Scientist: The target is a bacterial HTH cro/C1-type domain-containing protein: MDRGQRARLIRTTRTKLGLSQGEFANRFHVPVGTLRDWEQARATAPDFAIAYVRVIGQYPEMVAKAVA

The starting antibody Fv, numbered sequentially along each chain, is: VH: QVQLVQSGAEVKKPGSSVKVSCKASGGSIRDLIISWVRQAPGQGLEWMGWIVLKYDVTNYAQKFQGRVIITADESSNTAYMELNSLKSEDTAVYYCAKLDYNFDSVDDSKNNKVLDIWGQGTMVTVSS VL: DIVLTQTPLSLPVSLGDQASISCRSSQSLLHYNGNTYLHWYLQKPGQSPKLLIYKASDRFSGVPDRFSGSGSGTDFTLKISRVEAEDLGVYFCSQLVGFTPITFGAGTKLELK

Co-folded model of the target and the binder:
């Protein structure tokens, strides 16, 4: 996945959950500035972040509870 | 200024499908978050799901997952809710409503997270 | 899912009475941003729901000041200082503090004695 594809995955996963950038950052412990940079494709989200976002998308309540 | 106008009442047989429309005015459907909420006769309100057309994202309540399809058409400024495999307990008034929320906010303290504008409702009756 | 429990389910009143409606949540509705995402709607006979109070205590545009909302955490109250005929109908509380789904209380019917 290129930078743009990674950005779209992150934004789609977040918005499908019904969360603002601030809410997603707070719930899943992603610095909001980093999240913005990833979603705007100003930086490339690393592989571990993509894996995390995929797990969040599949099991959002479980992940939110586990990382609380 | 945003207004939501829904399609007319429908009578359906069990096992069929219904597709209710919700036409927006005073704003582009692309910039709106449209929720669908139903109310069985004499009952409370039940959220079914929403669409964010801007990002091509839908979210469905677990109860309706697999039976509901929420779509929108930017050219007609209209959202749609289709409910398949209808049963008598699906008899209800179906509402579309606008969520007052900005998914791109970093400072979320200004988000109200509330359904502020509602359509007039569409009665769907499922009977043999 | 967050459960909202409204009491009473039916509230008979005379015009001019004060009315009080309770909504209790199974979880706190306080958001980390300091907002409380509890909302009140009025559904008049034959009409769609209309927003009345949002974020526990804020009146929506055009809502008379005889309506007031209060409460925090899990316990919330809607008060009508002097009931008028136009206030009759069903009142619903609703929440969206975190994840979907949006959930609603079962409703309180405000009706004449």

Colleague: All the structures and binding outcomes here are computed, not measured.

Scientist: What happens with H:Y55K, H:F103I and H:S105N, all in the heavy chain?

Colleague: That mutant is predicted to bind far more weakly. In the starting design, H:Tyr55 in CDR-H2 rests against target Arg11 and Thr15. In CDR-H3, H:Phe103 covers target Thr15 and Gly18, and its backbone and that of H:Ser105 hydrogen-bond to the target's Gln21 backbone. The mutant has no reliable pose, so I can't apportion blame, though lysine beside arginine may bring repulsion.

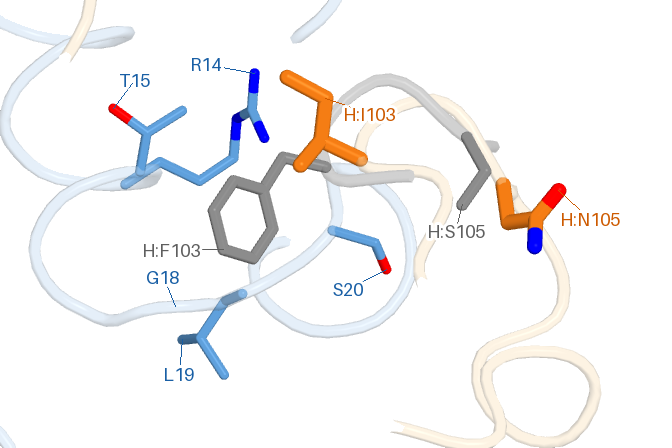
H:F103I and H:S105N near target Arg14, Thr15 and Gly18, with old side chains gray, new ones orange and target residues blue. The close-ups each come from a single predicted structure, whose polar contacts are dashed; the text counts only contacts that most of the models share.

Scientist: How about H:V106I with H:V114T, both in CDR-H3?

Colleague: Predicted affinity falls. H:Val106 lies against target Val32 and Arg36, while H:Val114 has no stable target contact. The mutant's placement is uncertain, and either swap could be responsible.

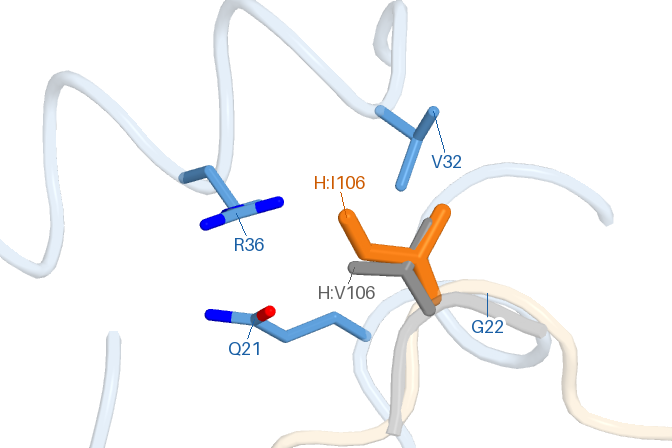
H:V106I beside target Val32 and Arg36.

Scientist: And H:V57I alone?

Colleague: It is strongly disfavored by the calculation. H:Val57 in CDR-H2 nestles against Thr12, Thr15 and Lys16 on a target helix. Isoleucine adds only one carbon, yet no dependable pose emerges, which suggests there is little spare room.

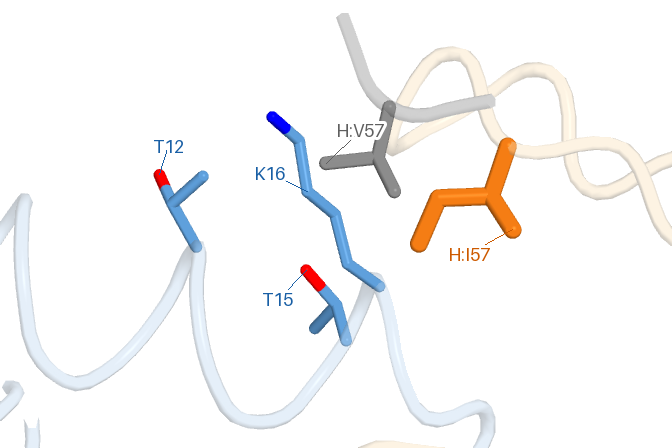
H:V57I beside target Thr12, Thr15 and Lys16.

Scientist: What about H:F103N with H:S105L?

Colleague: The pair is predicted to bind worse. Asparagine removes the aromatic ring lying over target Thr15 and Gly18, and leucine adds bulk where H:Ser105 bonds to the backbone of target Gln21 and Gly22. Either could disturb the loop, but the new contacts are unresolved.

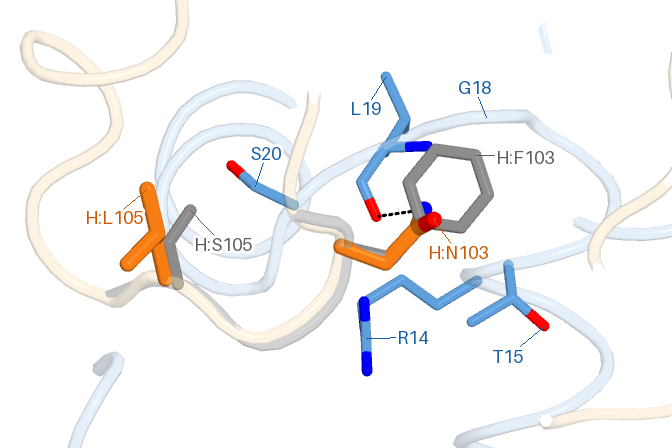
H:F103N and H:S105L near target Thr15, Gly18 and Ser20.

Scientist: Suppose H:S105L is the only swap.

Colleague: The modelled interface deteriorates sharply, with no convincing pose. Leucine has the same backbone bonding groups as serine, so I infer that the close approach to target Gln21 and Gly22 needs a small side chain. The contacts don't explain why the loss is milder alongside H:F103N.

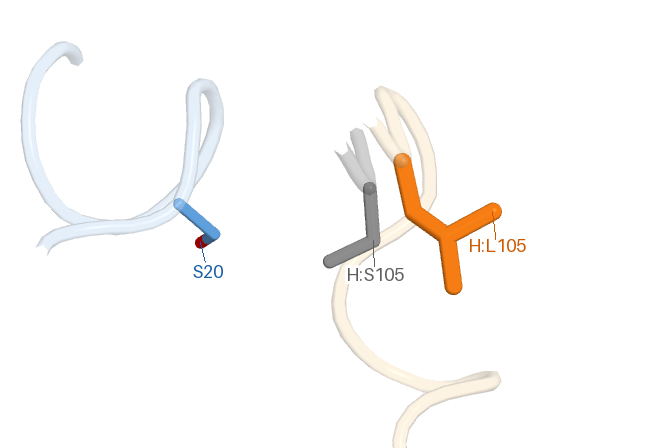
H:S105L beside target Ser20.

Scientist: What do H:Y55W, H:D108E and the light-chain swap L:Y32K do?

Colleague: Predicted affinity drops steeply. H:Asp108 and L:Tyr32, in CDR-L1, both lean on target Glu23 and hydrogen-bond to its backbone. Glutamate lengthens an acid already near that negative charge, lysine removes the ring against target Asn26, and tryptophan enlarges H:55. Without a trustworthy pose, their effects can't be separated.

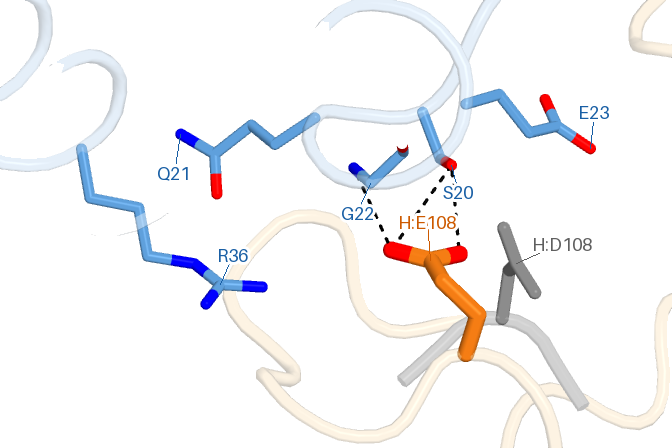
H:D108E near target Ser20, Gly22 and Glu23.

Scientist: How do H:Y55F, H:D108K and L:F99I fare?

Colleague: This mutant is predicted to bind more weakly, and its pose is unsettled. Lysine might complement target Glu23, and H:55 loses only a hydroxyl. But L:Phe99 in CDR-L3 spans target Leu17, Leu19, Arg27, Phe28, Pro60 and Glu61, a patch isoleucine may be too small to cover.

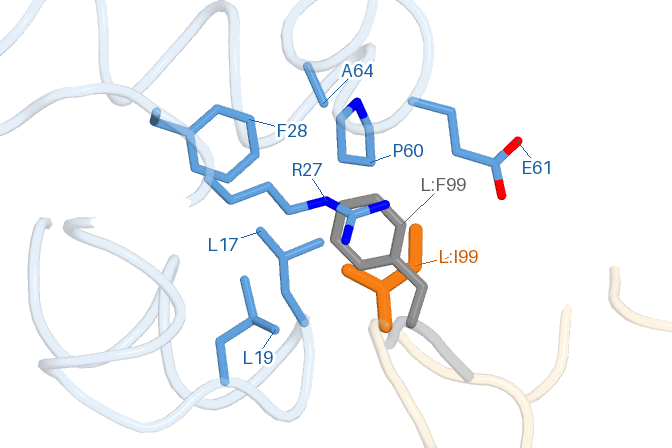
L:F99I among target Leu19, Arg27, Phe28 and Pro60.

Scientist: And H:F103Y, H:S105D and H:V106D?

Colleague: They are heavily disfavored by the calculation. Aspartate could in principle pair with target Arg36, but it replaces the nonpolar contact of H:Val106 with target Val32. H:105 also becomes larger and charged, and the H:103 ring gains a hydroxyl. These are only possible causes, since no clear pose forms.

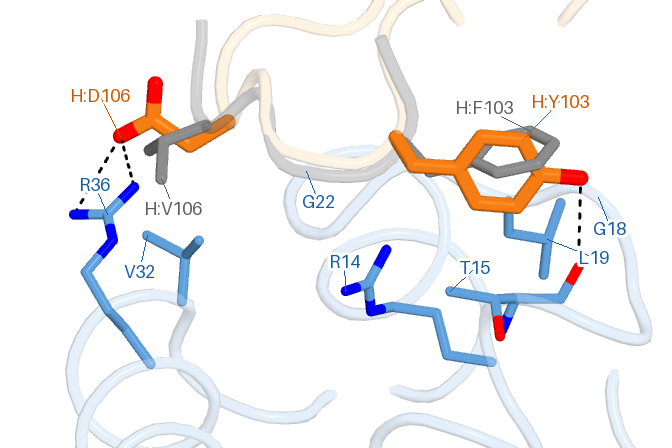
H:F103Y and H:V106D near target Thr15, Gly18, Val32 and Arg36.

Scientist: What does H:K113L do by itself?

Colleague: It is predicted to bind worse. H:Lys113 in CDR-H3 forms a salt bridge with target Glu23, which leucine cannot do. The mutant's pose is uncertain, but losing that charge partner probably matters, especially with acidic H:Asp108 nearby.

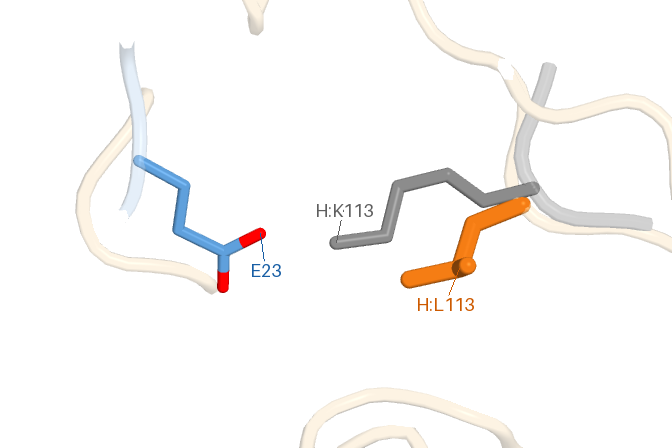
H:K113L beside target Glu23.

Scientist: What about H:N59T in CDR-H2?

Colleague: The modelled interface improves, and this becomes the parent sequence. H:Asn59 hydrogen-bonds to the backbone of target Lys16, whereas threonine packs against that residue. H:Thr58 and L:Thr100 now bond to Lys16, and the H:Asp104 backbone to target Arg36, although H:Val57 loses target Thr15. The compact, branched side chain may let neighboring loops settle against the helix end.

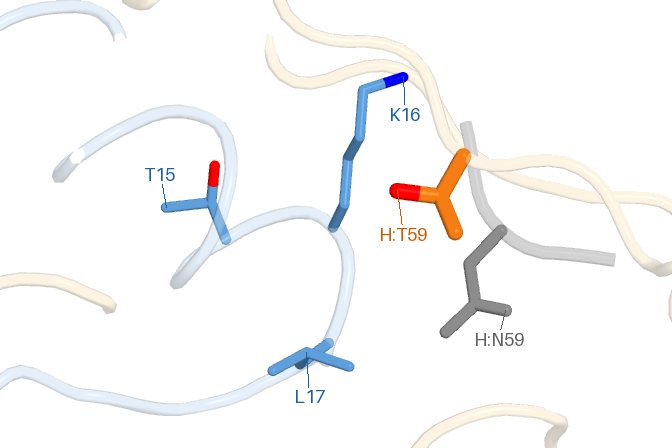
H:N59T beside target Thr15, Lys16 and Leu17.

Scientist: On that parent, what do H:T58V, H:Y101Q and L:N35D give?

Colleague: The mutant is predicted to bind more tightly, so all three join the parent sequence. The contacts don't explain it. H:58 gives up its backbone bond to target Lys16. H:Tyr101 in CDR-H3 hydrogen-bonds to target Gly18, Ser20 and Glu23, which glutamine only grazes here. L:35 has no lasting target contact before or after.

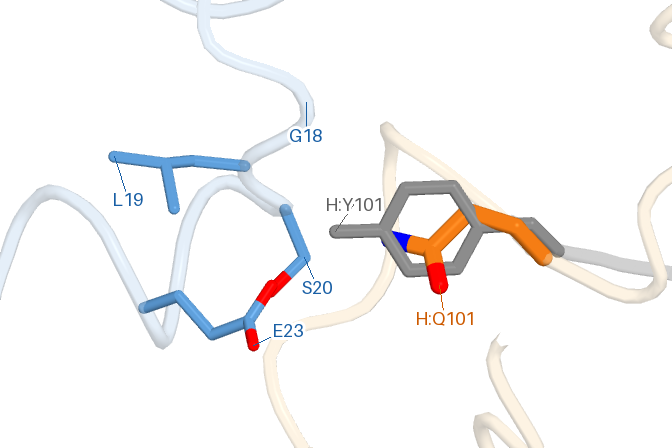
H:Y101Q near target Gly18, Leu19, Ser20 and Glu23.

Scientist: How about H:W50H, H:V58Y and L:F99I?

Colleague: That combination is predicted to bind much worse. H:Trp50 in CDR-H2 lies on target Gly18, while histidine merely brushes Thr15. Isoleucine at L:99 keeps target Leu19 and Arg27 but loses Leu17, Phe28, Pro60, Glu61 and Ala64. H:58 stays marginal, and L:Thr100 loses its bond to target Lys16. Despite some gains elsewhere, shrinking two aromatic side chains plausibly leaves too much uncovered.

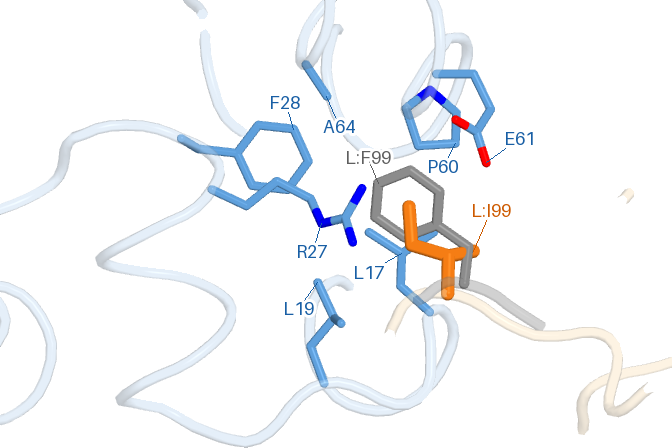
L:F99I among target Leu19, Arg27, Phe28 and Ala64.

Scientist: And H:D104E with L:F99Y?

Colleague: Predicted affinity falls. H:104 keeps its backbone bond to target Arg36. Tyrosine at L:99 hydrogen-bonds to target Arg27 but loses Phe28 and Ala64, and H:Asp56 gains a salt bridge to target Arg8. The new polar contacts may not repay the lost nonpolar packing, though neither swap is isolated.

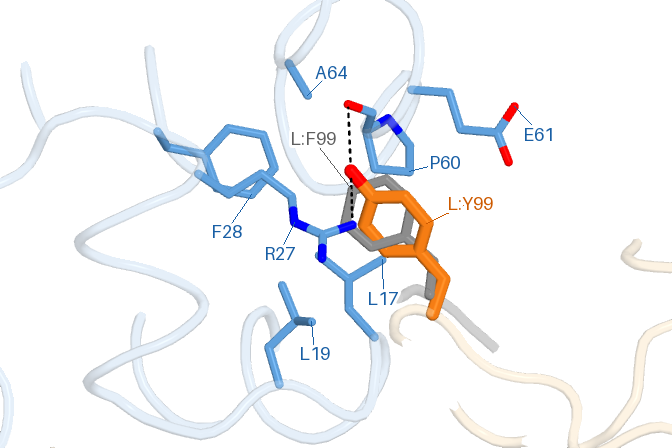
L:F99Y among target Arg27, Phe28 and Ala64.

Scientist: What happens with H:D104P, H:D108E and L:T100S?

Colleague: The modelled interface deteriorates greatly, leaving no credible pose. Proline could distort CDR-H3 where the H:Asp104 backbone bonds to target Arg36. Glutamate may upset the hydrogen bond from H:Asp108 to target Ser20, and serine lacks a methyl group that may help L:Thr100 pack against target Leu17.

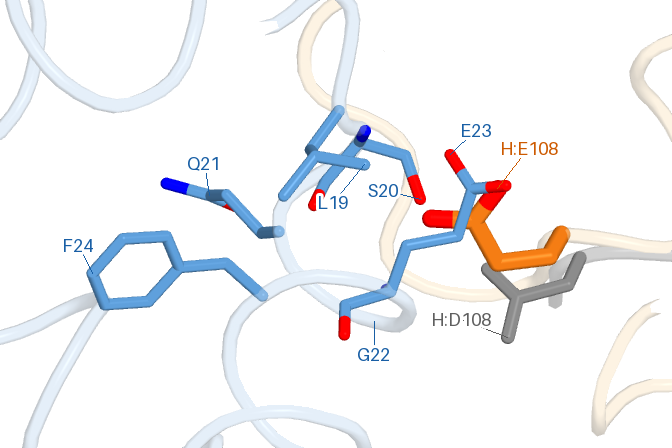
H:D108E near target Ser20 and Glu23, with the mutant laid onto the parent's pose.

Scientist: What about H:I33V with H:V106I?

Colleague: This pair is predicted to bind better and is carried into the parent sequence. H:Val106 reaches only target Val32 in the preceding parent, while isoleucine also reaches Arg36. H:33 in CDR-H1 makes no steady target contact either way, but H:Val52 and H:Val57 now meet target Thr15, and L:Tyr32 meets target Arg27. Since H:V106I also appears in a disfavored mutant, any benefit may depend on the surrounding sequence.

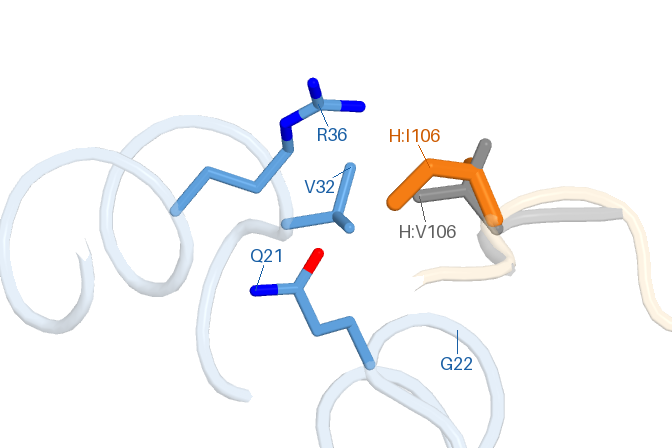
H:V106I beside target Val32 and Arg36.

Scientist: How do H:V58R, L:V97I and L:T100Q compare with that?

Colleague: They are disfavored by the calculation. In CDR-L3, L:97 loses its backbone bond to target Arg27. Glutamine at L:100 bonds to target Glu61 but gives up threonine's hold on Lys16 and Leu17. H:58 still hardly reaches target Lys16. H:Asp104 gains a salt bridge to target Arg14, but also nears acidic Glu39. I suspect the loosened CDR-L3 outweighs the gains.

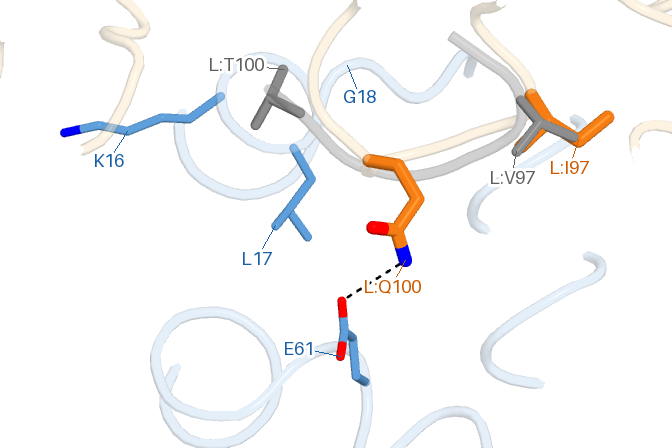
L:T100Q and L:V97I near target Lys16, Leu17 and Glu61.

Scientist: And H:V52D with H:D108F?

Colleague: Predicted affinity falls sharply, and the pose is unresolved. Aspartate puts a charge where H:Val52 packs against target Thr15. Phenylalanine removes the like charge near target Glu23, but it is bulky and cannot make the side-chain hydrogen bond that aspartate offers target Ser20. Either swap could be costly.

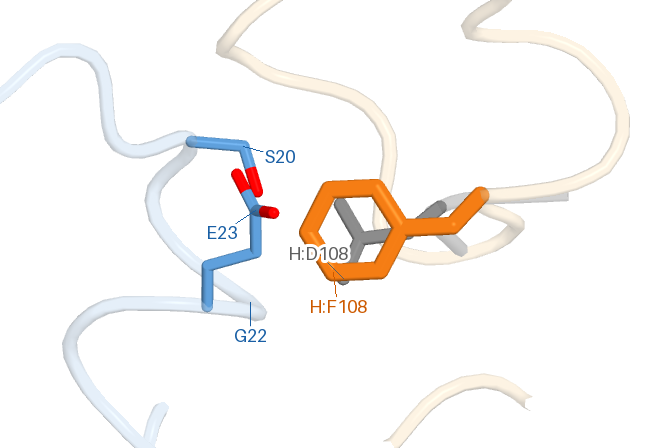
H:D108F near target Ser20, Gly22 and Glu23, with the mutant laid onto the parent's pose.

Scientist: Which design comes out best overall?

Colleague: The one carrying H:I33V, H:T58V, H:N59T, H:Y101Q, H:V106I and L:N35D. It is predicted to bind far better than the start, with moderate confidence in its interface: VH: QVQLVQSGAEVKKPGSSVKVSCKASGGSIRDLVISWVRQAPGQGLEWMGWIVLKYDVVTYAQKFQGRVIITADESSNTAYMELNSLKSEDTAVYYCAKLDQNFDSIDDSKNNKVLDIWGQGTMVTVSS VL: DIVLTQTPLSLPVSLGDQASISCRSSQSLLHYNGDTYLHWYLQKPGQSPKLLIYKASDRFSGVPDRFSGSGSGTDFTLKISRVEAEDLGVYFCSQLVGFTPITFGAGTKLELK

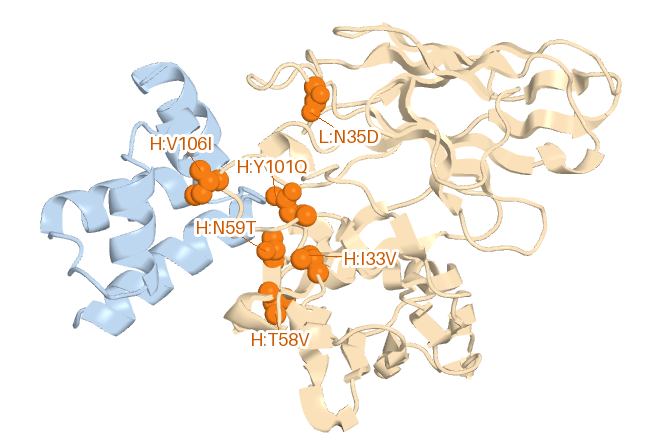
The final complex, with the target pale blue, the binder pale orange and side chains that differ from the start as orange spheres.

Scientist: So what does this target want from a binder?

Colleague: The predictions favor compact side chains along the target helix bearing Thr15 and Lys16, with valine at H:52 and H:57 and threonine at H:59. They favor small serine at H:105, against the backbone of target Gln21 and Gly22, and positive H:Lys113 facing target Glu23, which L:His31 and L:Tyr32 also contact. Single swaps support the choices at H:57, H:59, H:105 and H:113.

Combined swaps suggest keeping aromatic H:Trp50, H:Tyr55 and H:Phe103 over the target surface around Thr15 and Gly18, and L:Phe99 on the patch around target Leu19, Phe28 and Pro60. They also favor a branched nonpolar residue at H:106 against target Val32, short H:Asp108 bonding to target Ser20, and L:Thr100 at target Lys16 and Leu17. On these predictions, avoid extra bulk at H:57 or H:105, losing the charge at H:113, placing acids on nonpolar contacts, and trading broad aromatic packing for an isolated hydrogen bond.